# Swapping side chains in an antibody against a DUF6894 protein

The target is a DUF6894 family protein from Methylobacterium, or possibly one domain of it. The site spans a helix face, neighbouring strands and loops, mixing hydrophobic and polar side chains.

Target sequence: MGENVPRYFFNAYDGSASIDNEGTELADLKSAKVEAVLRASNLLKNYAKSIADGEDWHLEAVNVSGLILFRIDILVTDAPVSRPDPLMKR

Starting antibody Fv: VH: QVQLQESGAEVMKPGASVKISCKATGYTFRWYNMEWVKQRPGHGLEWIGEILPIFDRIYYNEKFKGKATFTADTSSNTAYMQLSSLTSEDSAVYYCAREFEGFDYWGQGTTLTVSS VL: DIELTQSPATLSVTPGDSVSLSCRASQSVSNNLHWYQQKSHESPRLLIKYASQSASGIPSRFSGSGSGTDFTLSINSVETEDFGMYFCQQSSEKPWTFGGGTKLEIK

Binder residues carry H: (heavy chain) or L: (light chain), and target residues have no prefix. Numbering is sequential along each chain. All structures and binding effects here are a computer model's estimates, not measurements.

## Round 1: H:Thr28→Arg + H:Tyr32→Leu

In CDR-H1, H:Thr28 grazes Arg39 and H:Tyr32 rests against Asn42. How does this pair look for binding?

Result: Poor; predicted binding deteriorates. No reliable pose emerges. Charge repulsion from Arg39 or loss of the tyrosine ring could be responsible.

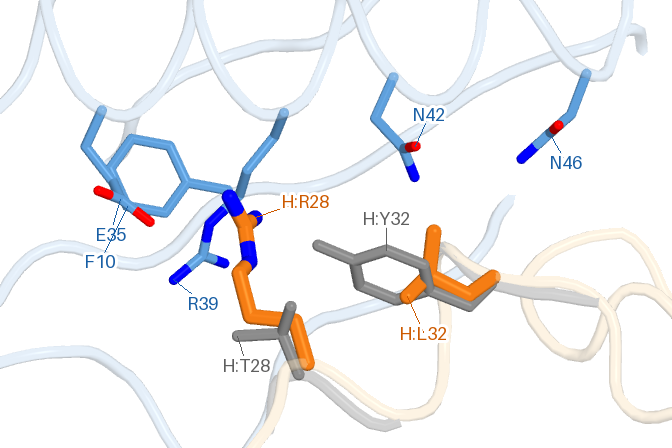
H:Thr28→Arg + H:Tyr32→Leu overlaid on the earlier pose near Arg39 and Asn42, with old side chains gray, new ones orange and target residues blue. The close-ups each come from a single predicted structure, whose polar contacts are dashed; the discussion ignores those that don't recur across predictions.

## Round 2: H:Thr28→Val + H:Phe100→Met

H:Thr28 brushes Arg39, while H:Phe100 in CDR-H3 leans on Asn42. Do these swaps compromise binding?

Result: No, modelled binding is intact, though the running best stays. Valine sits against Arg39, methionine only skims Asn42 and Lys45, and H:Phe55 leaves Trp57. Gains and losses may cancel.

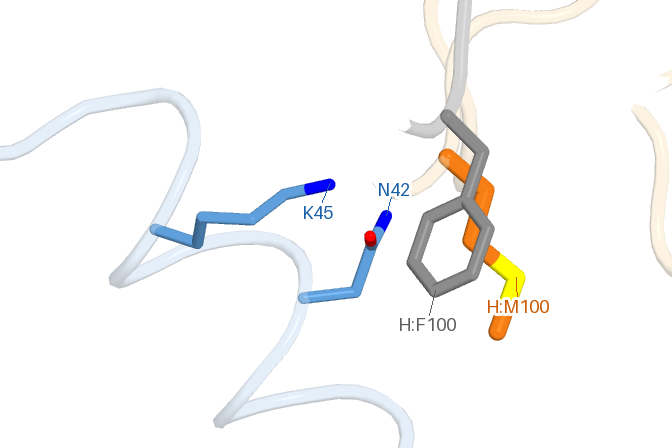
H:Phe100→Met beside Asn42 and Lys45.

## Round 3: H:Arg30→Tyr + H:Tyr32→Asp + H:Phe100→His

H:Arg30 in CDR-H1 hydrogen-bonds to Ser18 and the Phe10 backbone and lies against Asp20. Both aromatics touch Asn42. Does this variant gain or lose affinity?

Result: It loses predicted affinity. The model cannot place it with confidence. Removing the positive charge beside Asp20 is one plausible cause among the three swaps.

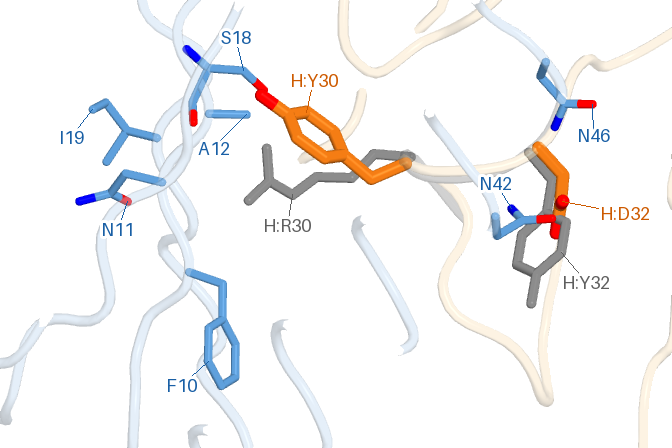
H:Arg30→Tyr + H:Tyr32→Asp overlaid on the earlier pose near Phe10, Ser18 and Asn42.

## Round 4: H:Arg30→Lys + H:Leu52→Phe

H:Arg30 bonds to Phe10 and Ser18, and H:Leu52 in CDR-H2 meets Leu43 and Tyr47. Could these swaps cost the binder some grip?

Result: No, the predicted grip tightens, and both carry forward. Lysine keeps the charge and bonds to Ser18 and the Ile19 backbone. Phenylalanine spreads across Asn42, Leu43, Asn46 and Tyr47, although H:Ile54 and H:Phe55 leave Leu43. Broader helix coverage may help, but neither swap is tested alone.

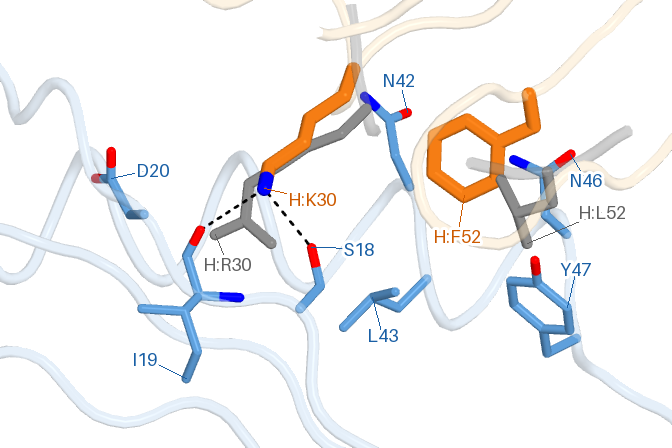
H:Arg30→Lys + H:Leu52→Phe with Ser18, Ile19, Leu43 and Tyr47.

## Round 5: H:Tyr32→Val + H:Asn33→Leu + H:Ile54→Val

H:Tyr32 now grazes Asn42, H:Asn33 skims Lys45 and Asn46, and H:Ile54 sits against Ala12 and Ser18. What's the verdict on this trio?

Result: Unfavourable, with much weaker predicted binding. No dependable pose is found. The smaller valines may leave gaps, and leucine may suit its polar neighbours poorly.

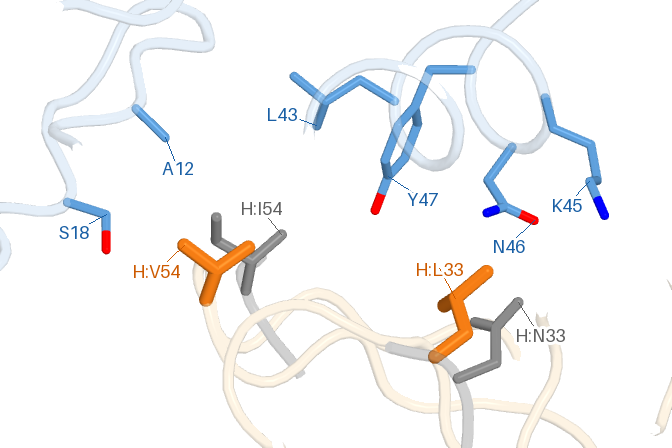
H:Ile54→Val + H:Asn33→Leu near Ala12, Ser18, Lys45 and Asn46.

## Round 6: H:Thr28→His + H:Arg57→Asn

H:Thr28 now rests on Arg39. H:Arg57 in CDR-H2 lies along Asn46 and Tyr47, bonding to the Asn46 backbone. Would this variant bind more weakly or more strongly?

Result: More strongly, the model suggests, and both swaps join the running best. Histidine keeps the Arg39 contact and hydrogen-bonds to Glu22 and Thr24. Asparagine bonds to Asn46 and, through its own backbone, to Tyr47. Either set of polar contacts could explain the gain.

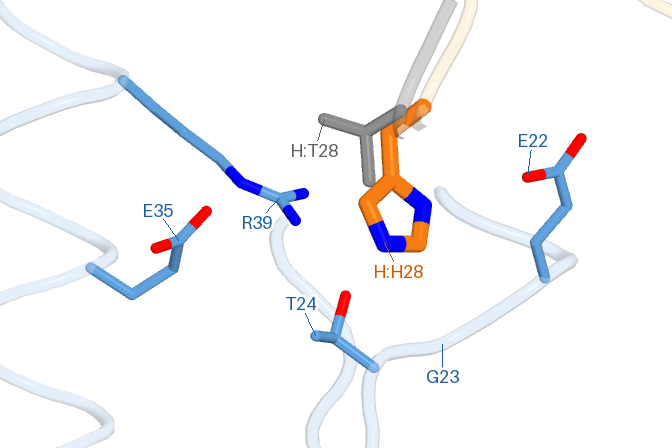
H:Thr28→His among Glu22, Thr24 and Arg39.

## Round 7: L:Tyr50→Leu

L:Tyr50 in CDR-L2 initially bonded to Lys45 but now has no lasting target contact. How does leucine look for binding?

Result: Unremarkable, with predicted binding essentially unchanged, so the running best stands. Leucine makes no stable contact either, which probably explains the indifference.

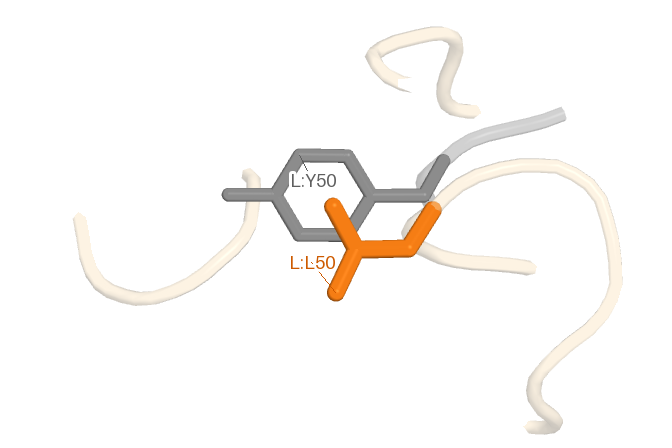
L:Tyr50→Leu, with no target residue close enough to draw.

## Round 8: H:Asp56→Phe

H:Asp56 in CDR-H2 only brushes Tyr47. Does phenylalanine here compromise binding?

Result: Yes, modelled binding is compromised. The ring also just brushes Tyr47, while neighbouring contacts shuffle: H:Ile54 loses its backbone bond to Tyr47, and H:Asn57 loses a bond to Asn46. Aspartate may help maintain the loop's shape.

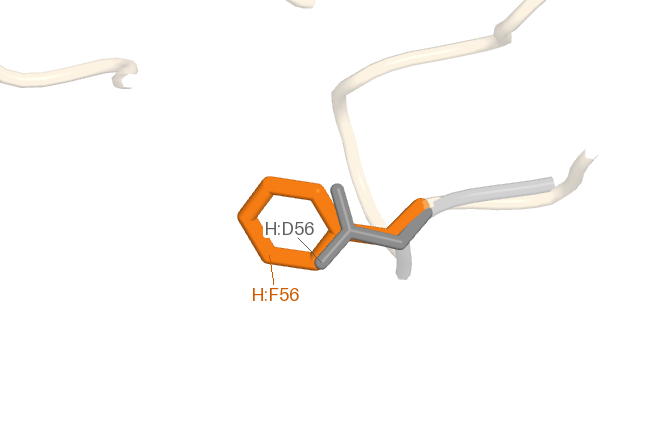
H:Asp56→Phe, with no target residue near enough to show.

## Round 9: H:Phe29→Ile + H:Lys30→Arg + L:Tyr50→Leu

H:Lys30 bonds to Ser18 and the Ile19 backbone. Neither H:Phe29 nor L:Tyr50 touches the target consistently. Does this variant gain or lose affinity?

Result: It gains predicted affinity, and all three swaps carry forward. Arginine bonds to the Ser18 side chain and the backbones of Phe10, Ser18 and Ile19, and lies against Asp20. The other new residues stay off the target, and H:His28 lets go of Thr24 and Arg39. Arginine's branched hydrogen-bonding tip is a plausible contributor, but H:Ile29 could act indirectly.

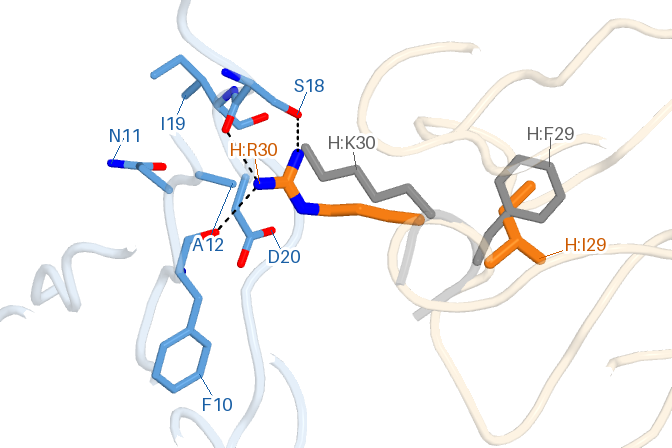
H:Lys30→Arg + H:Phe29→Ile near Phe10, Ser18, Ile19 and Asp20.

## Round 10: H:Arg30→Asp

H:Arg30 links Phe10, Ser18 and Ile19 beside Asp20. Could aspartate cost the binder some grip?

Result: Yes, the computed grip loosens. The position's hydrogen bonds vanish, a negative charge sits near Asp20, and H:Ile54 loses Ala12 and Ser18. This single swap suggests that the site prefers a long, positive hydrogen-bond donor.

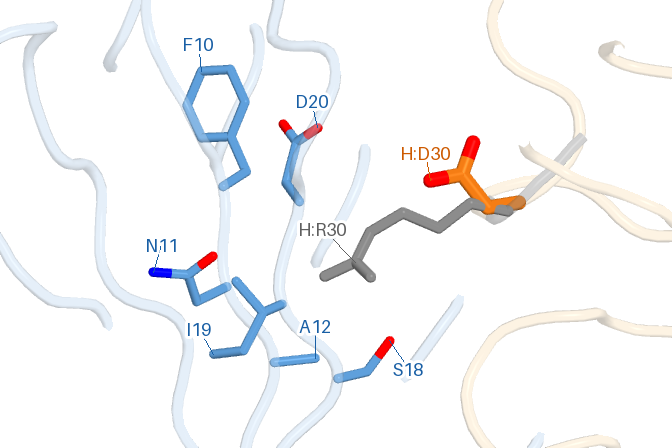
H:Arg30→Asp near Phe10, Ser18 and Asp20.

## Round 11: H:Arg30→Thr + H:Tyr32→Phe + H:Ile54→Trp

H:Arg30 holds its backbone bonds, and H:Tyr32 grazes Asn42. H:Ile54 nestles against Ala12, Leu43 and Tyr47, its backbone bonded to Ser18. What's the verdict?

Result: Unfavourable, with a large predicted loss. The binding pose becomes uncertain. Threonine probably lacks arginine's reach, and tryptophan may crowd the space that isoleucine fills.

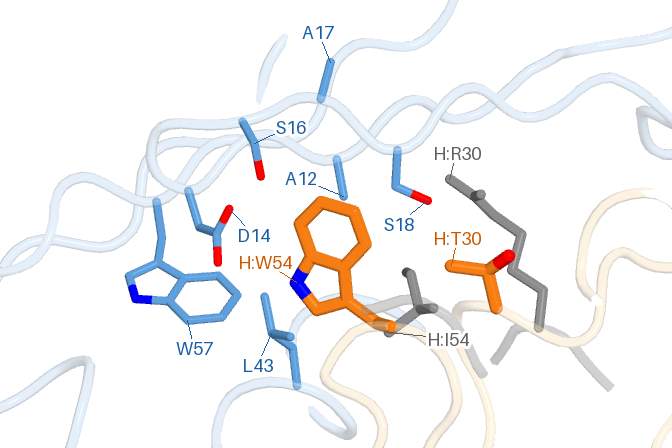
H:Ile54→Trp + H:Arg30→Thr near Ala12, Ser18 and Leu43.

## Round 12: H:Phe52→Leu + H:Phe55→Leu

H:Phe52 covers Leu43, Asn46 and Tyr47. H:Phe55 contacts Ala12, Tyr13, Asp14, Ser18, Tyr47 and Trp57. Would leucines bind more weakly or more strongly?

Result: Far more weakly, by prediction, with no trustworthy pose. The starting design docks with H:Leu52, so suspicion falls mainly on position 55, where leucine may not replace a flat ring among aromatic neighbours.

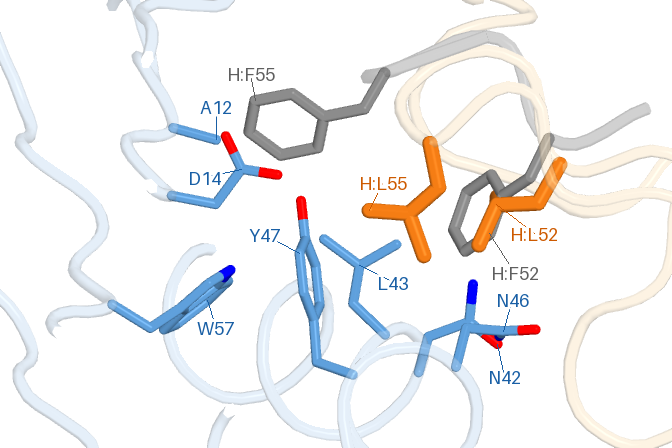
H:Phe55→Leu + H:Phe52→Leu near Leu43, Tyr47 and Trp57.

## Round 13: H:Arg30→His + H:Phe100→Asn

H:Arg30 bonds to Phe10, Ser18 and Ile19, and H:Phe100 leans on Asn42. How does this pair look for binding?

Result: Poor; predicted binding deteriorates sharply, and no convincing pose remains. Histidine is shorter than arginine and mostly neutral, while asparagine offers less packing surface than phenylalanine. Either change could matter.

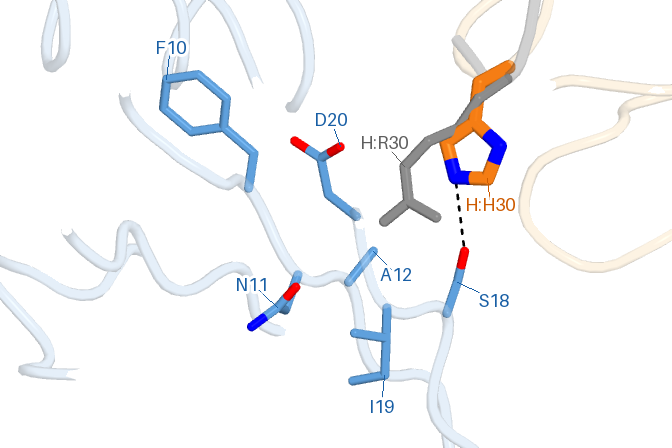
H:Arg30→His near Phe10, Ser18, Ile19 and Asp20.

## Round 14: H:Trp31→Glu + H:Phe55→Leu

H:Trp31 in CDR-H1 lies against Phe10, Arg39 and Leu59, its backbone bonded to Asn42. H:Phe55 sits by Tyr47 and Trp57. Do these swaps compromise binding?

Result: Yes, severely, in the model, which finds no secure placement. Both large rings go at once, and any attraction between glutamate and Arg39 apparently cannot repay the lost packing.

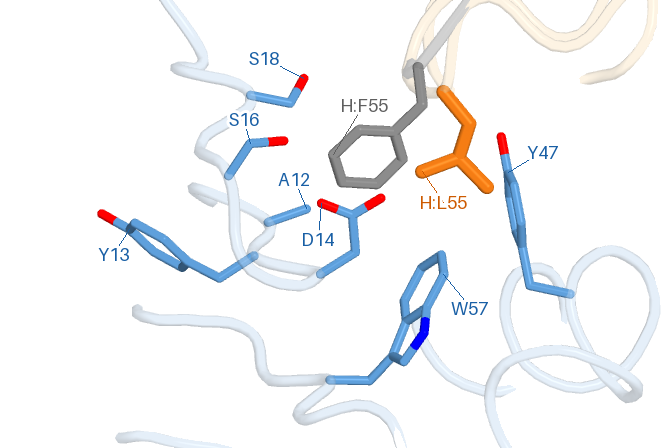
H:Phe55→Leu overlaid on the earlier pose near Ala12, Tyr47 and Trp57.

## Round 15: H:Asn57→Ser

H:Asn57 now rests against Tyr47 and hydrogen-bonds to it. Does serine gain or lose affinity?

Result: It gains predicted affinity and enters the running best. Serine makes the same contacts with Tyr47, so these do not explain the gain. A smaller polar side chain may simply fit more easily.

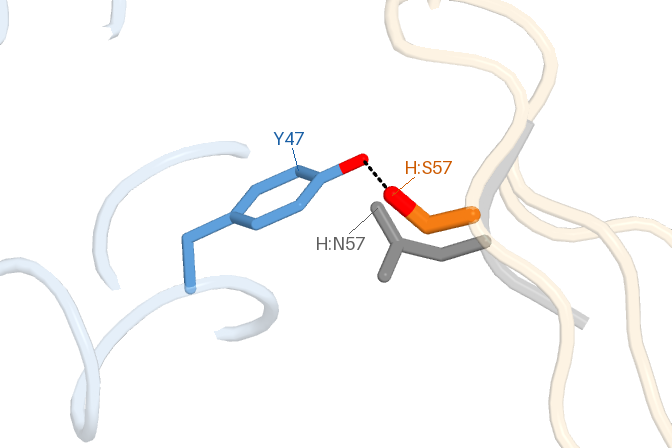
H:Asn57→Ser beside Tyr47.

## Round 16: H:Tyr32→Phe + H:Asn33→Met + H:Phe55→Glu

H:Tyr32 skims Asn42, H:Asn33 now hydrogen-bonds to Asn46, and H:Phe55 lies among Ala12, Asp14, Tyr47 and Trp57. Could these swaps cost the binder some grip?

Result: Yes, the predicted grip loosens greatly, and the pose is unresolved. Glutamate would bring negative charge to a largely hydrophobic patch beside Asp14, and methionine is a poor hydrogen-bond partner for Asn46. The individual effects cannot be separated.

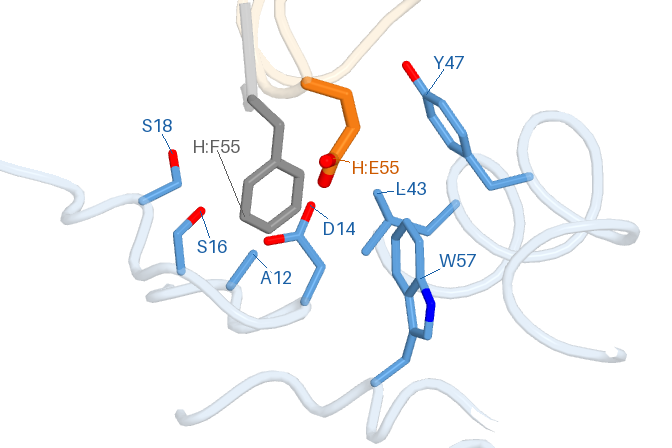
H:Phe55→Glu near Asp14, Tyr47 and Trp57.

## The overall best design

The best design comes from round 15 and differs from the start by H:Thr28→His + H:Phe29→Ile + H:Leu52→Phe + H:Arg57→Ser + L:Tyr50→Leu. Its predicted binding is far better, and the modelled interface is moderately confident.

Final sequence: VH: QVQLQESGAEVMKPGASVKISCKATGYHIRWYNMEWVKQRPGHGLEWIGEIFPIFDSIYYNEKFKGKATFTADTSSNTAYMQLSSLTSEDSAVYYCAREFEGFDYWGQGTTLTVSS VL: DIELTQSPATLSVTPGDSVSLSCRASQSVSNNLHWYQQKSHESPRLLIKLASQSASGIPSRFSGSGSGTDFTLSINSVETEDFGMYFCQQSSEKPWTFGGGTKLEIK

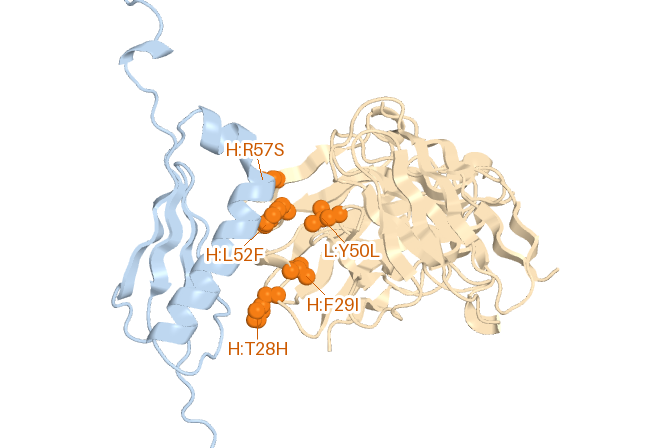
The final complex, with the target pale blue, the binder pale orange and side chains that differ from the start as orange spheres.

## What this target wants from a binder

The predictions favour an interface carried by CDR-H1 and CDR-H2. H:30 suits a long, positive donor that reaches the backbone around Phe10 and Ser18 beside Asp20, with arginine in the best design and lysine workable. Aromatic rings are favoured at H:31, against Phe10, Arg39 and Leu59, at H:52, against Asn46 and Tyr47, and at H:55, beside Tyr47 and Trp57. Isoleucine fits between them at H:54. Support for these packing positions comes from combined swaps, so their individual importance is uncertain.

At the edges, the model favours small, polar serine at H:57 against Tyr47. The best design also has hydrogen bonds from H:His28 to the Gly23 backbone and from H:Asn33 to Asn46. In CDR-H3, H:Glu99 forms a salt bridge with Lys45 and H:Phe100 covers Asn42. L:50 accepts either tyrosine or leucine.

The predictions argue against negative charge at H:30, removing the ring at H:55, and phenylalanine in place of H:Asp56. H:Tyr32 also deserves caution: despite its slight target contact, every variant replacing it fares worse, though always alongside other swaps.